Substitutions in a nanobody designed against a CRM domain-containing protein

The target is a CRM domain-containing protein from Desulfobacteraceae, with the sequence: MILERENIVFLKGAQRKYLRGLAHNYNPAAFVGHKGITDSLINEINDALEACELIKVKFVDFKERKIKSMMALDIAEKTDSHLAGLIGHVAFYYRQHKDQGKRKIVLP

The starting nanobody, numbered sequentially along the chain, is: QVQLQESGGGLVQPGSSLRLSCAASGFDFDLFAMHWVRQAPGKGPEWVSSISPMGYRKNYATSVKGRFSISRDNPSKTLYLQMNSLRPEDSAVYYCAATYYDDDSPDGGVIEYRGQGTQVTVSS

Predicted structure:
Amino acid sequence: MILERENIVFLKGAQRKYLRGLAHNYNPAAFVGHKGITDSLINEINDALEACELIKVKFVDFKERKIKSMMALDIAEKTDSHLAGLIGHVAFYYRQHKDQGKRKIVLP
Amino acid sequence: QVQLQESGGGLVQPGSSLRLSCAASGFDFDLFAMHWVRQAPGKGPEWVSSISPMGYRKNYATSVKGRFSISRDNPSKTLYLQMNSLRPEDSAVYYCAATYYDDDSPDGGVIEYRGQGTQVTVSS
């Protein structure tokens, strides 16, 4: 209800599931190492999202689910993208291309 | 037990400022997006403002943009709404709400919590 009223763009559950299915066989576009979220990592993720609206990012050596969840949310906010899921050590990010002619993904 | 408790409402004159607070407990506050929703007598709920879990994204209803400012302090698990230049049409019960998408759910379930509200009355 609240999510439907204004420009709070949260992906709905069905949309997140759809995106994860599309990216099932993708290789990770970036890795989050022990240094965490660096400016270099954010730049790499932004470049990947411009090239391919949907990407995987893999967390290395982070065991605690809450820490990974917080880092995944932080990345999404810093890249102005949507977190479509965090499954095990893999986070899925979606950012629709602003140029309609370059959009490749249609959300359900 | 999840609790969201709003405070800071009151009776004020037009042009005044108020700061609402929402104290959260019983859930992982910093994983949730937070929202302010208001409801005036005889009207349906009206979304006011939202803030992303890390606080980098903030959005406002057109009717309050430029006058209201949302913020959060994750260490203290507290959400705020600074309301400036208050008008009679801002009179309502203000509720805080929290939302989270459970990524492990097959259906992508949404968790949503809502507080009890605090009354704001703007009158001459």

All structures and changes in binding described here are computed predictions, and none has been tested by experiment.

The variant G108->F, in CDR3 of the binder, is predicted to bind more weakly than the starting design. The glycine only grazes target G13, and the phenylalanine makes marginal contact with target G13 and R16. The ring seems to add hydrophobic bulk without finding a place to bury it.

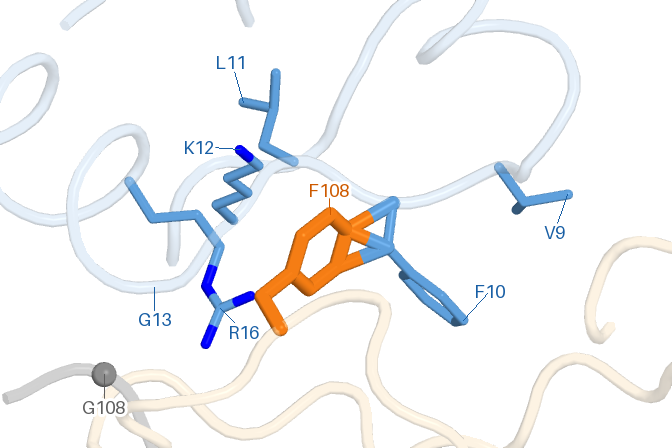
G108->F near target F10, G13 and R16, with the old binder laid onto the new pose, the old side chain in gray, the new one in orange and target residues in blue. Throughout, dashed lines are the polar contacts of just the one model drawn; the discussion ignores those that don't recur across predictions.

With R57->K in CDR2, predicted affinity increases, and this variant becomes the incumbent. Lysine keeps the salt bridge to target D80 but lacks the arginine's hydrogen bond to the backbone of target S81, while binder P53 gains packing against target F10. Either positive side chain can pair with the aspartate, so the benefit may come from how the loop settles.

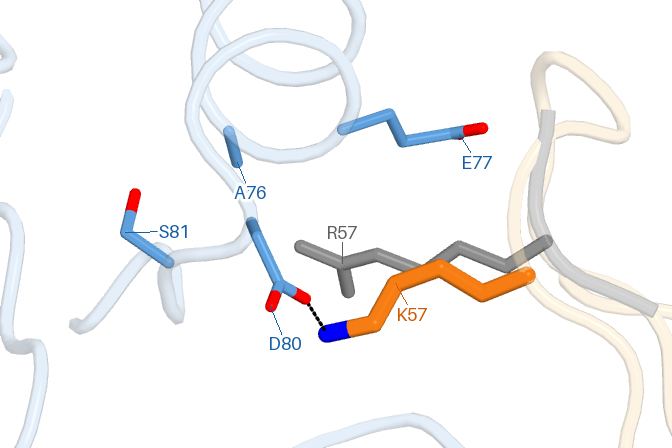
R57->K beside target E77, D80 and S81.

D104->N in CDR3 reduces predicted binding. The aspartate packs against target R65 and forms a salt bridge with it, whereas the asparagine only brushes target R65 and I87. Because the two side chains are nearly the same size, the missing negative charge is the likely cause.

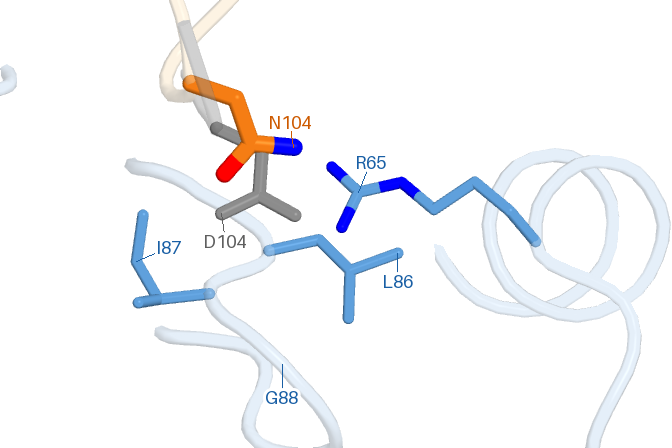
D104->N near target R65, L86 and I87.

The neighboring substitution D103->Y is also expected to give a weaker binder. The aspartate forms salt bridges with target R16 and R20, which the tyrosine exchanges for packing against target R16, L83 and G85. In this loop, the new packing apparently does not repay the loss of the charge pairs.

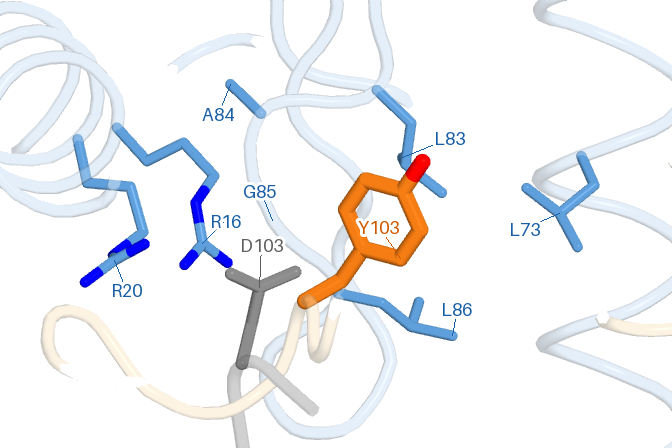
D103->Y among target R16, R20, L83 and G85.

For M54->H + D103->Y + D104->N, spanning CDR2 and CDR3, the modelled interaction gets weaker. Binder H54 adds a hydrogen bond to target E77, and binder Y103 lies against target R16, L73, L83, G85 and L86, with a backbone hydrogen bond to L86. However, the salt bridges from binder positions 103 and 104 to target R16, R20 and R65 disappear. That loss may outweigh the gains, although the effect cannot be assigned to one substitution.

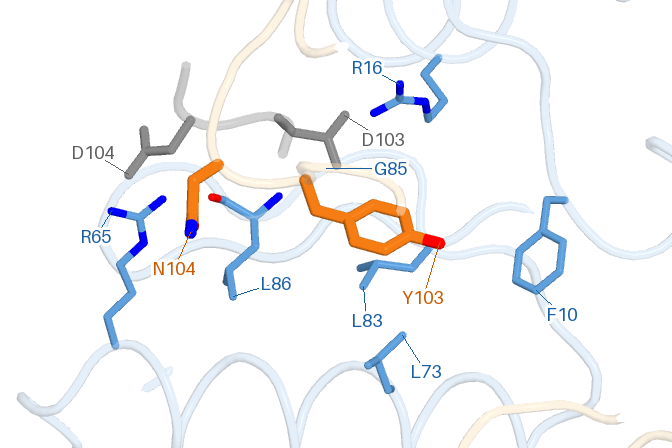
D103->Y + D104->N with target R16, R65, L73, L83 and L86.

M54->H alone sharply decreases predicted affinity. In the incumbent, the methionine rests on D74 and E77 of a target helix, and its backbone hydrogen bonds to E77. The variant cannot be placed reliably on the target, so there are no new contacts to explain the result. Histidine is accommodated in the preceding combination, which suggests that its cost depends on the rest of the binder.

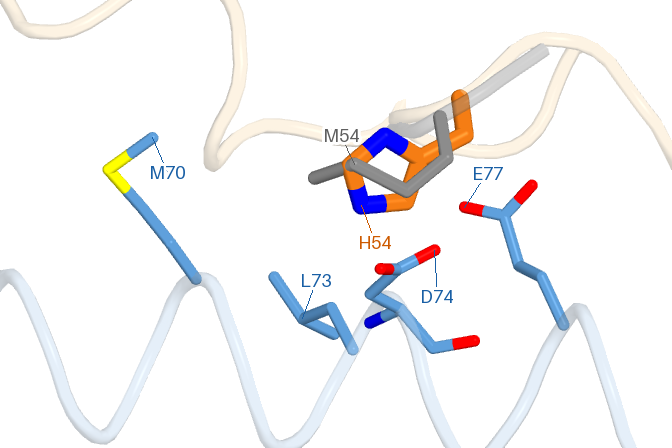
M54->H with target M70, L73, D74 and E77.

The CDR3 variant D103->Y + D104->N + G108->D is predicted to bind more weakly. The binder shifts on the target, and its D108 forms a salt bridge with target R5 and a hydrogen bond to the backbone of target G13. Binder Y103 and N104 make hydrogen bonds, but the salt bridges to target R16, R20 and R65 are gone, and binder A33 leaves target V9 and F10. The new charge pair probably cannot offset these losses.

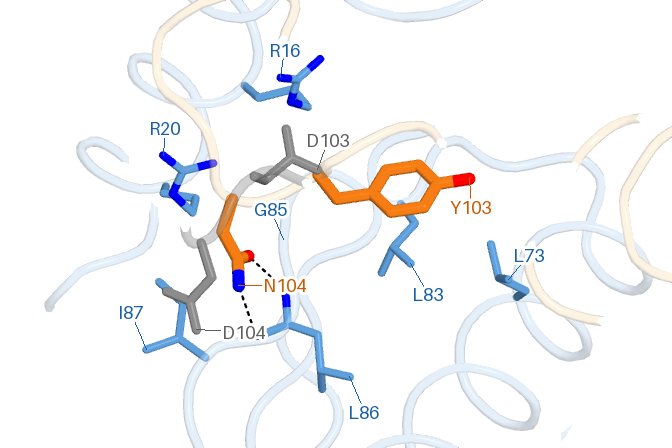
D103->Y + D104->N near target R16, R20, L83 and L86, with the old binder laid onto the new pose.

Predicted binding is reduced by M54->R + Y100->V + D103->L. In a shifted pose, binder R54 pairs with target D74, binder V100 meets target L73, and binder L103 packs against target S69 and L83. The salt bridges to target R16 and R20 are lost, as is CDR1 packing on target V9, F10 and S69. Each new contact is chemically reasonable, but together they appear to displace better ones.

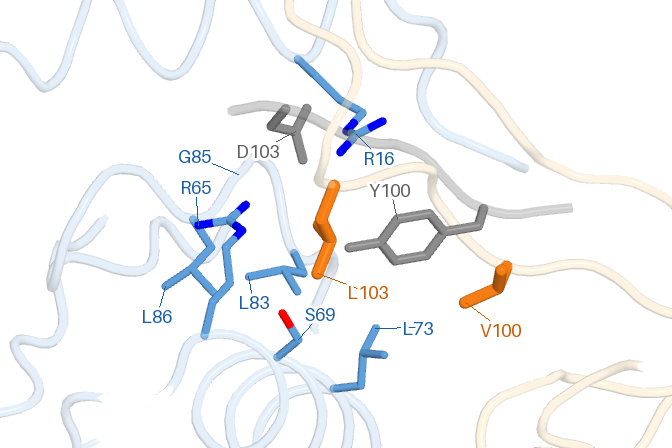
Y100->V + D103->L among target R65, S69, L73 and L83.

T99->I, near the start of CDR3, is expected to make a much weaker binder. Both side chains pack against target L3, but the surrounding contacts rearrange: binder P53 and Y101 lose target F10 while binder H35 gains it, and target V9 passes from binder A33 to N59. The larger, nonpolar side chain may disturb the fit around target F10.

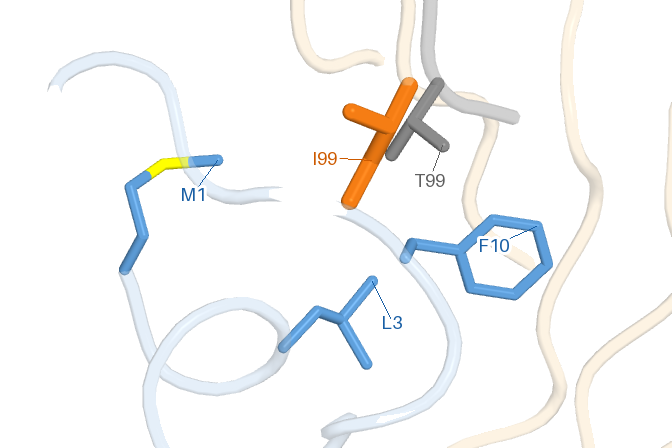
T99->I beside target M1, L3 and F10.

With E112->M, at the other end of CDR3, the modelled interaction gets much weaker. The glutamate packs against target M1 and L3 and lies near the like charge of target E4. Methionine would remove that repulsion, yet the variant has no dependable bound pose, and the contacts leave the decline unexplained.

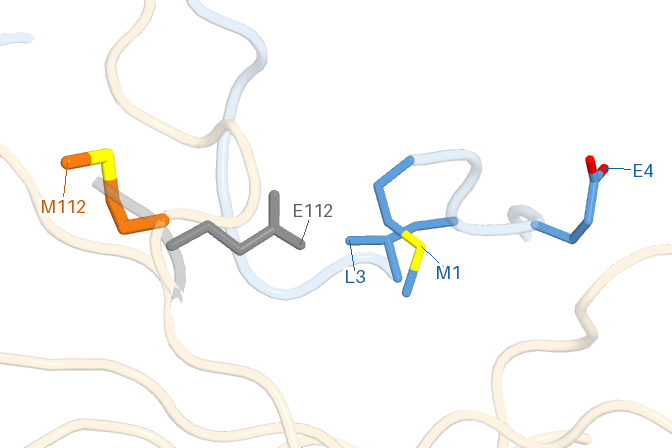
E112->M with target M1, L3 and E4.

G55->P in CDR2 greatly reduces predicted binding. The glycine backbone hydrogen bonds to target E77, whereas the proline variant yields no trustworthy complex. Proline has no amide hydrogen to donate and cannot adopt many conformations open to glycine, so it plausibly disrupts both the bond and the turn.

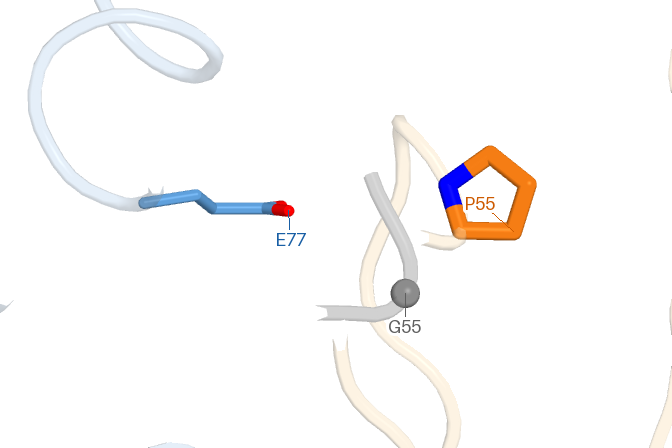
G55->P with target E77.

Predicted affinity decreases steeply for I51->Q + S52->K + T99->G. In the incumbent, binder I51 lightly touches target V9, binder S52 hydrogen bonds to target E77, and binder T99 rests on target L3. The variant's placement is too uncertain to interpret. Lysine could complement E77 in charge but may be too long for the serine's site, though the other substitutions could equally be responsible.

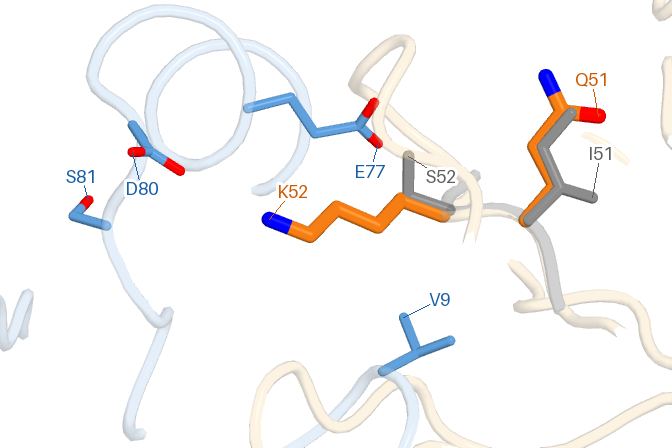
I51->Q + S52->K near target V9, E77 and D80, with the variant laid onto the earlier design's pose.

The CDR1 variant D28->W is predicted to bind more weakly. Tryptophan preserves packing against target K66 but cannot form the aspartate's salt bridge with it. No other contact changes, which points to charge as the useful property here.

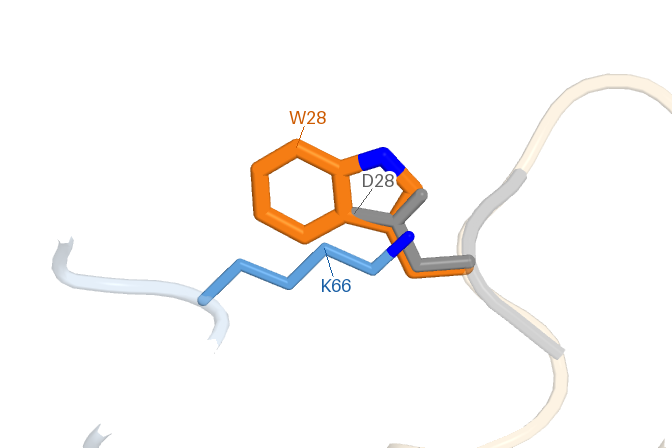
D28->W beside target K66.

Y100->R + Y101->P + D103->P in CDR3 weakens the modelled interaction. Binder R100 finds no stable partner, and binder position 101 moves from target F10, K12, G13 and R16 to target L73. Binder P103 packs against target S69, L83 and L86 in place of the salt bridges to target R16 and R20. The whole binder shifts and its D28 and L31 lose packing, suggesting that this reshaped loop pulls CDR1 out of position.

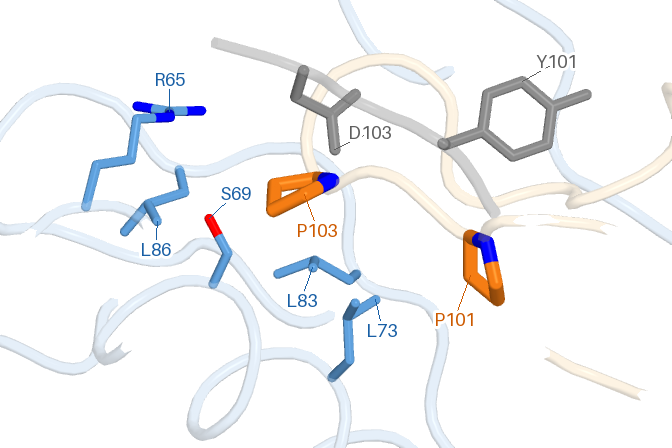
Y101->P + D103->P near target S69, L73, L83 and L86, with the old binder laid onto the new pose.

Y101->P + D103->Y + G109->D in CDR3 is predicted to bind more tightly, and all three substitutions join K57 in the incumbent. Binder P101 stays on target F10 and R16. Binder Y103 gives up the aspartate's salt bridges but packs against target R16, L73, L83, G85 and L86 and pairs its backbone with that of L86. The backbone of binder P106 gains a hydrogen bond to target R20, while binder D109 has no lasting contact. Since D103->Y alone is unfavorable, the proline or the new aspartate may support the tyrosine through loop shape or charge, but their contributions are not separated. Similar tyrosine contacts appear in the M54->H + D103->Y + D104->N variant, so keeping binder M54 and D104 may also matter.

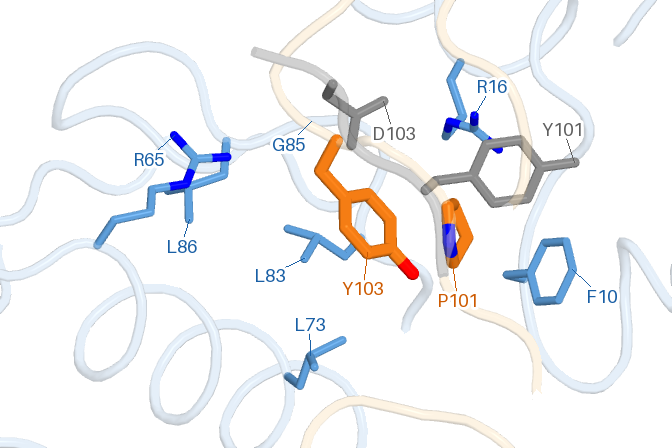
Y101->P + D103->Y among target F10, R16, L73, L83 and L86.

On this incumbent, T99->I decreases predicted affinity. The threonine packs against target F10, and the isoleucine reaches both target L3 and F10. The added contact does not explain the result, but the direction matches the earlier test and suggests a preference for the smaller, polar side chain.

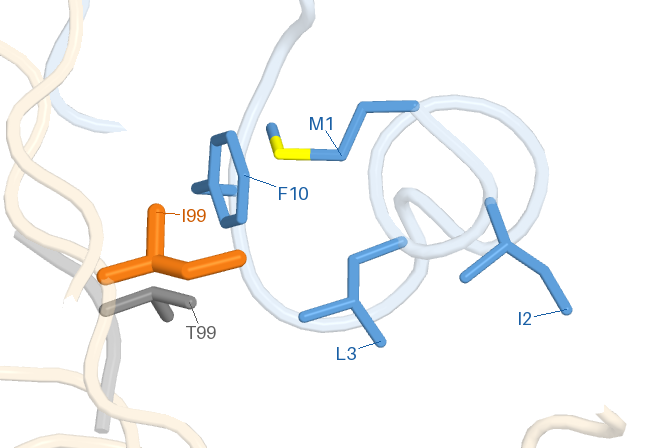
T99->I with target M1, I2, L3 and F10.

G108->D improves predicted binding and is carried forward. Where the glycine only skims target R16, the aspartate packs against target G13, makes a backbone hydrogen bond to target R16 and forms salt bridges with target R16 and R20. Binder Y103 loses packing on target R16 and L73 but gains a hydrogen bond to the backbone of target L83. The likely benefit is that these arginines regain the acidic partner they lost with D103->Y. The same substitution pairs with target R5 in the earlier, shifted variant, so its value appears to depend on the surrounding loop.

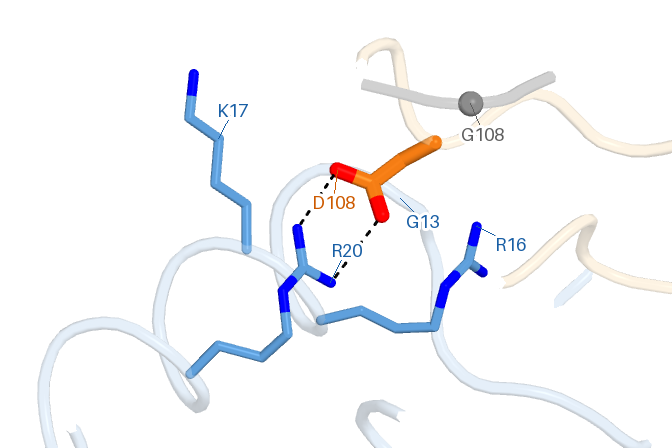
G108->D beside target G13, R16, K17 and R20.

D108->F is expected to give a far weaker binder. The backbone hydrogen bond to target R16 survives, but the salt bridges to target R16 and R20 and the packing on target G13 do not. Together with G108->F, this suggests that the basic patch is better served by a carboxylate than by an aromatic ring.

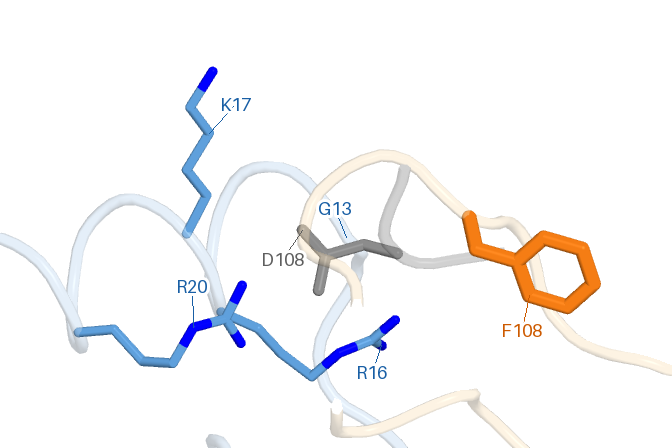
D108->F beside target G13, R16, K17 and R20.

With T99->Y, predicted binding is strongly reduced. Tyrosine keeps the threonine's contact with target L3, adds packing on target F10 and hydrogen bonds to target E4. Elsewhere, binder A33 loses target V9, and the hydrogen bonds from binder Y103 to target L83 and from binder D108 to target R16 are lost. As with isoleucine, extra bulk at the base of CDR3 may compromise the wider fit.

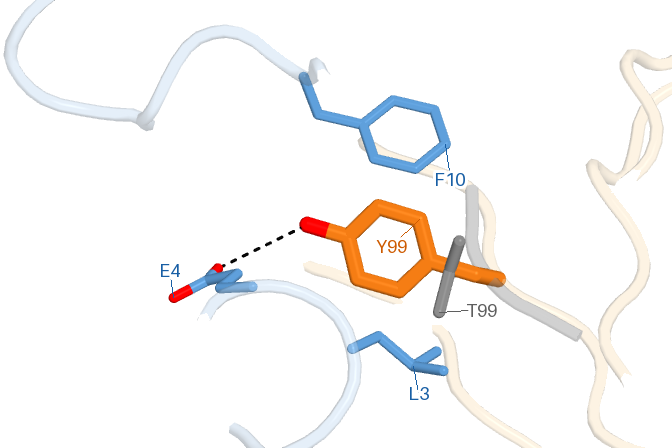
T99->Y near target L3, E4 and F10.

The best design overall carries R57->K + Y101->P + D103->Y + G108->D + G109->D. Its interface is modelled with confidence, and it is predicted to bind far more tightly than the starting nanobody. Its sequence is: QVQLQESGGGLVQPGSSLRLSCAASGFDFDLFAMHWVRQAPGKGPEWVSSISPMGYKKNYATSVKGRFSISRDNPSKTLYLQMNSLRPEDSAVYYCAATYPDYDSPDDDVIEYRGQGTQVTVSS

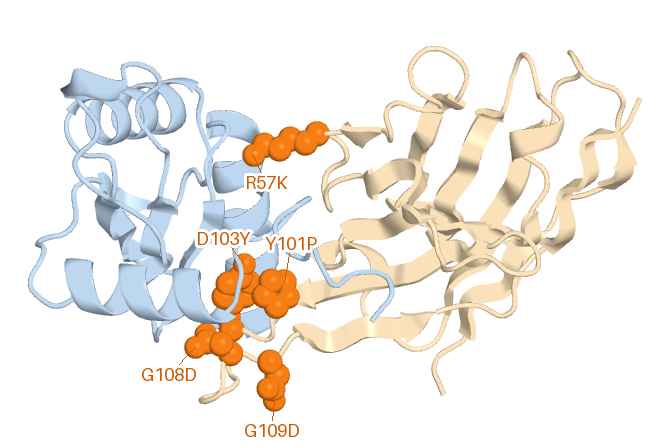
The whole final complex, with the target in pale blue, the binder in pale orange and the side chains that differ from the start as orange spheres.

The predictions favor a binder that meets this target's basic residues with acidic side chains: binder D28 for target K66, binder D104 for target R65, and binder D108 for target R16 and R20. On the acidic side of the site, they favor lysine at binder position 57 for target D80, and an intact CDR2 turn in which the S52 side chain and the backbone of M54, G55 and Y56 hydrogen bond to target E77. Nonpolar packing comes from binder L31, A33, P53 and M54 against target V9, F10, M70 and L73. Proline at binder position 101, on target F10 and R16, and tyrosine at 103, on target L83 and G85, are favored as a set with binder D109.

The predictions disfavor removing a salt bridge merely to add packing, placing phenylalanine at binder position 108, or enlarging binder T99. They also argue against histidine at binder position 54, proline at 55 and methionine at 112. Throughout, a new local contact is expected to help only if the binder keeps its overall seating on the target.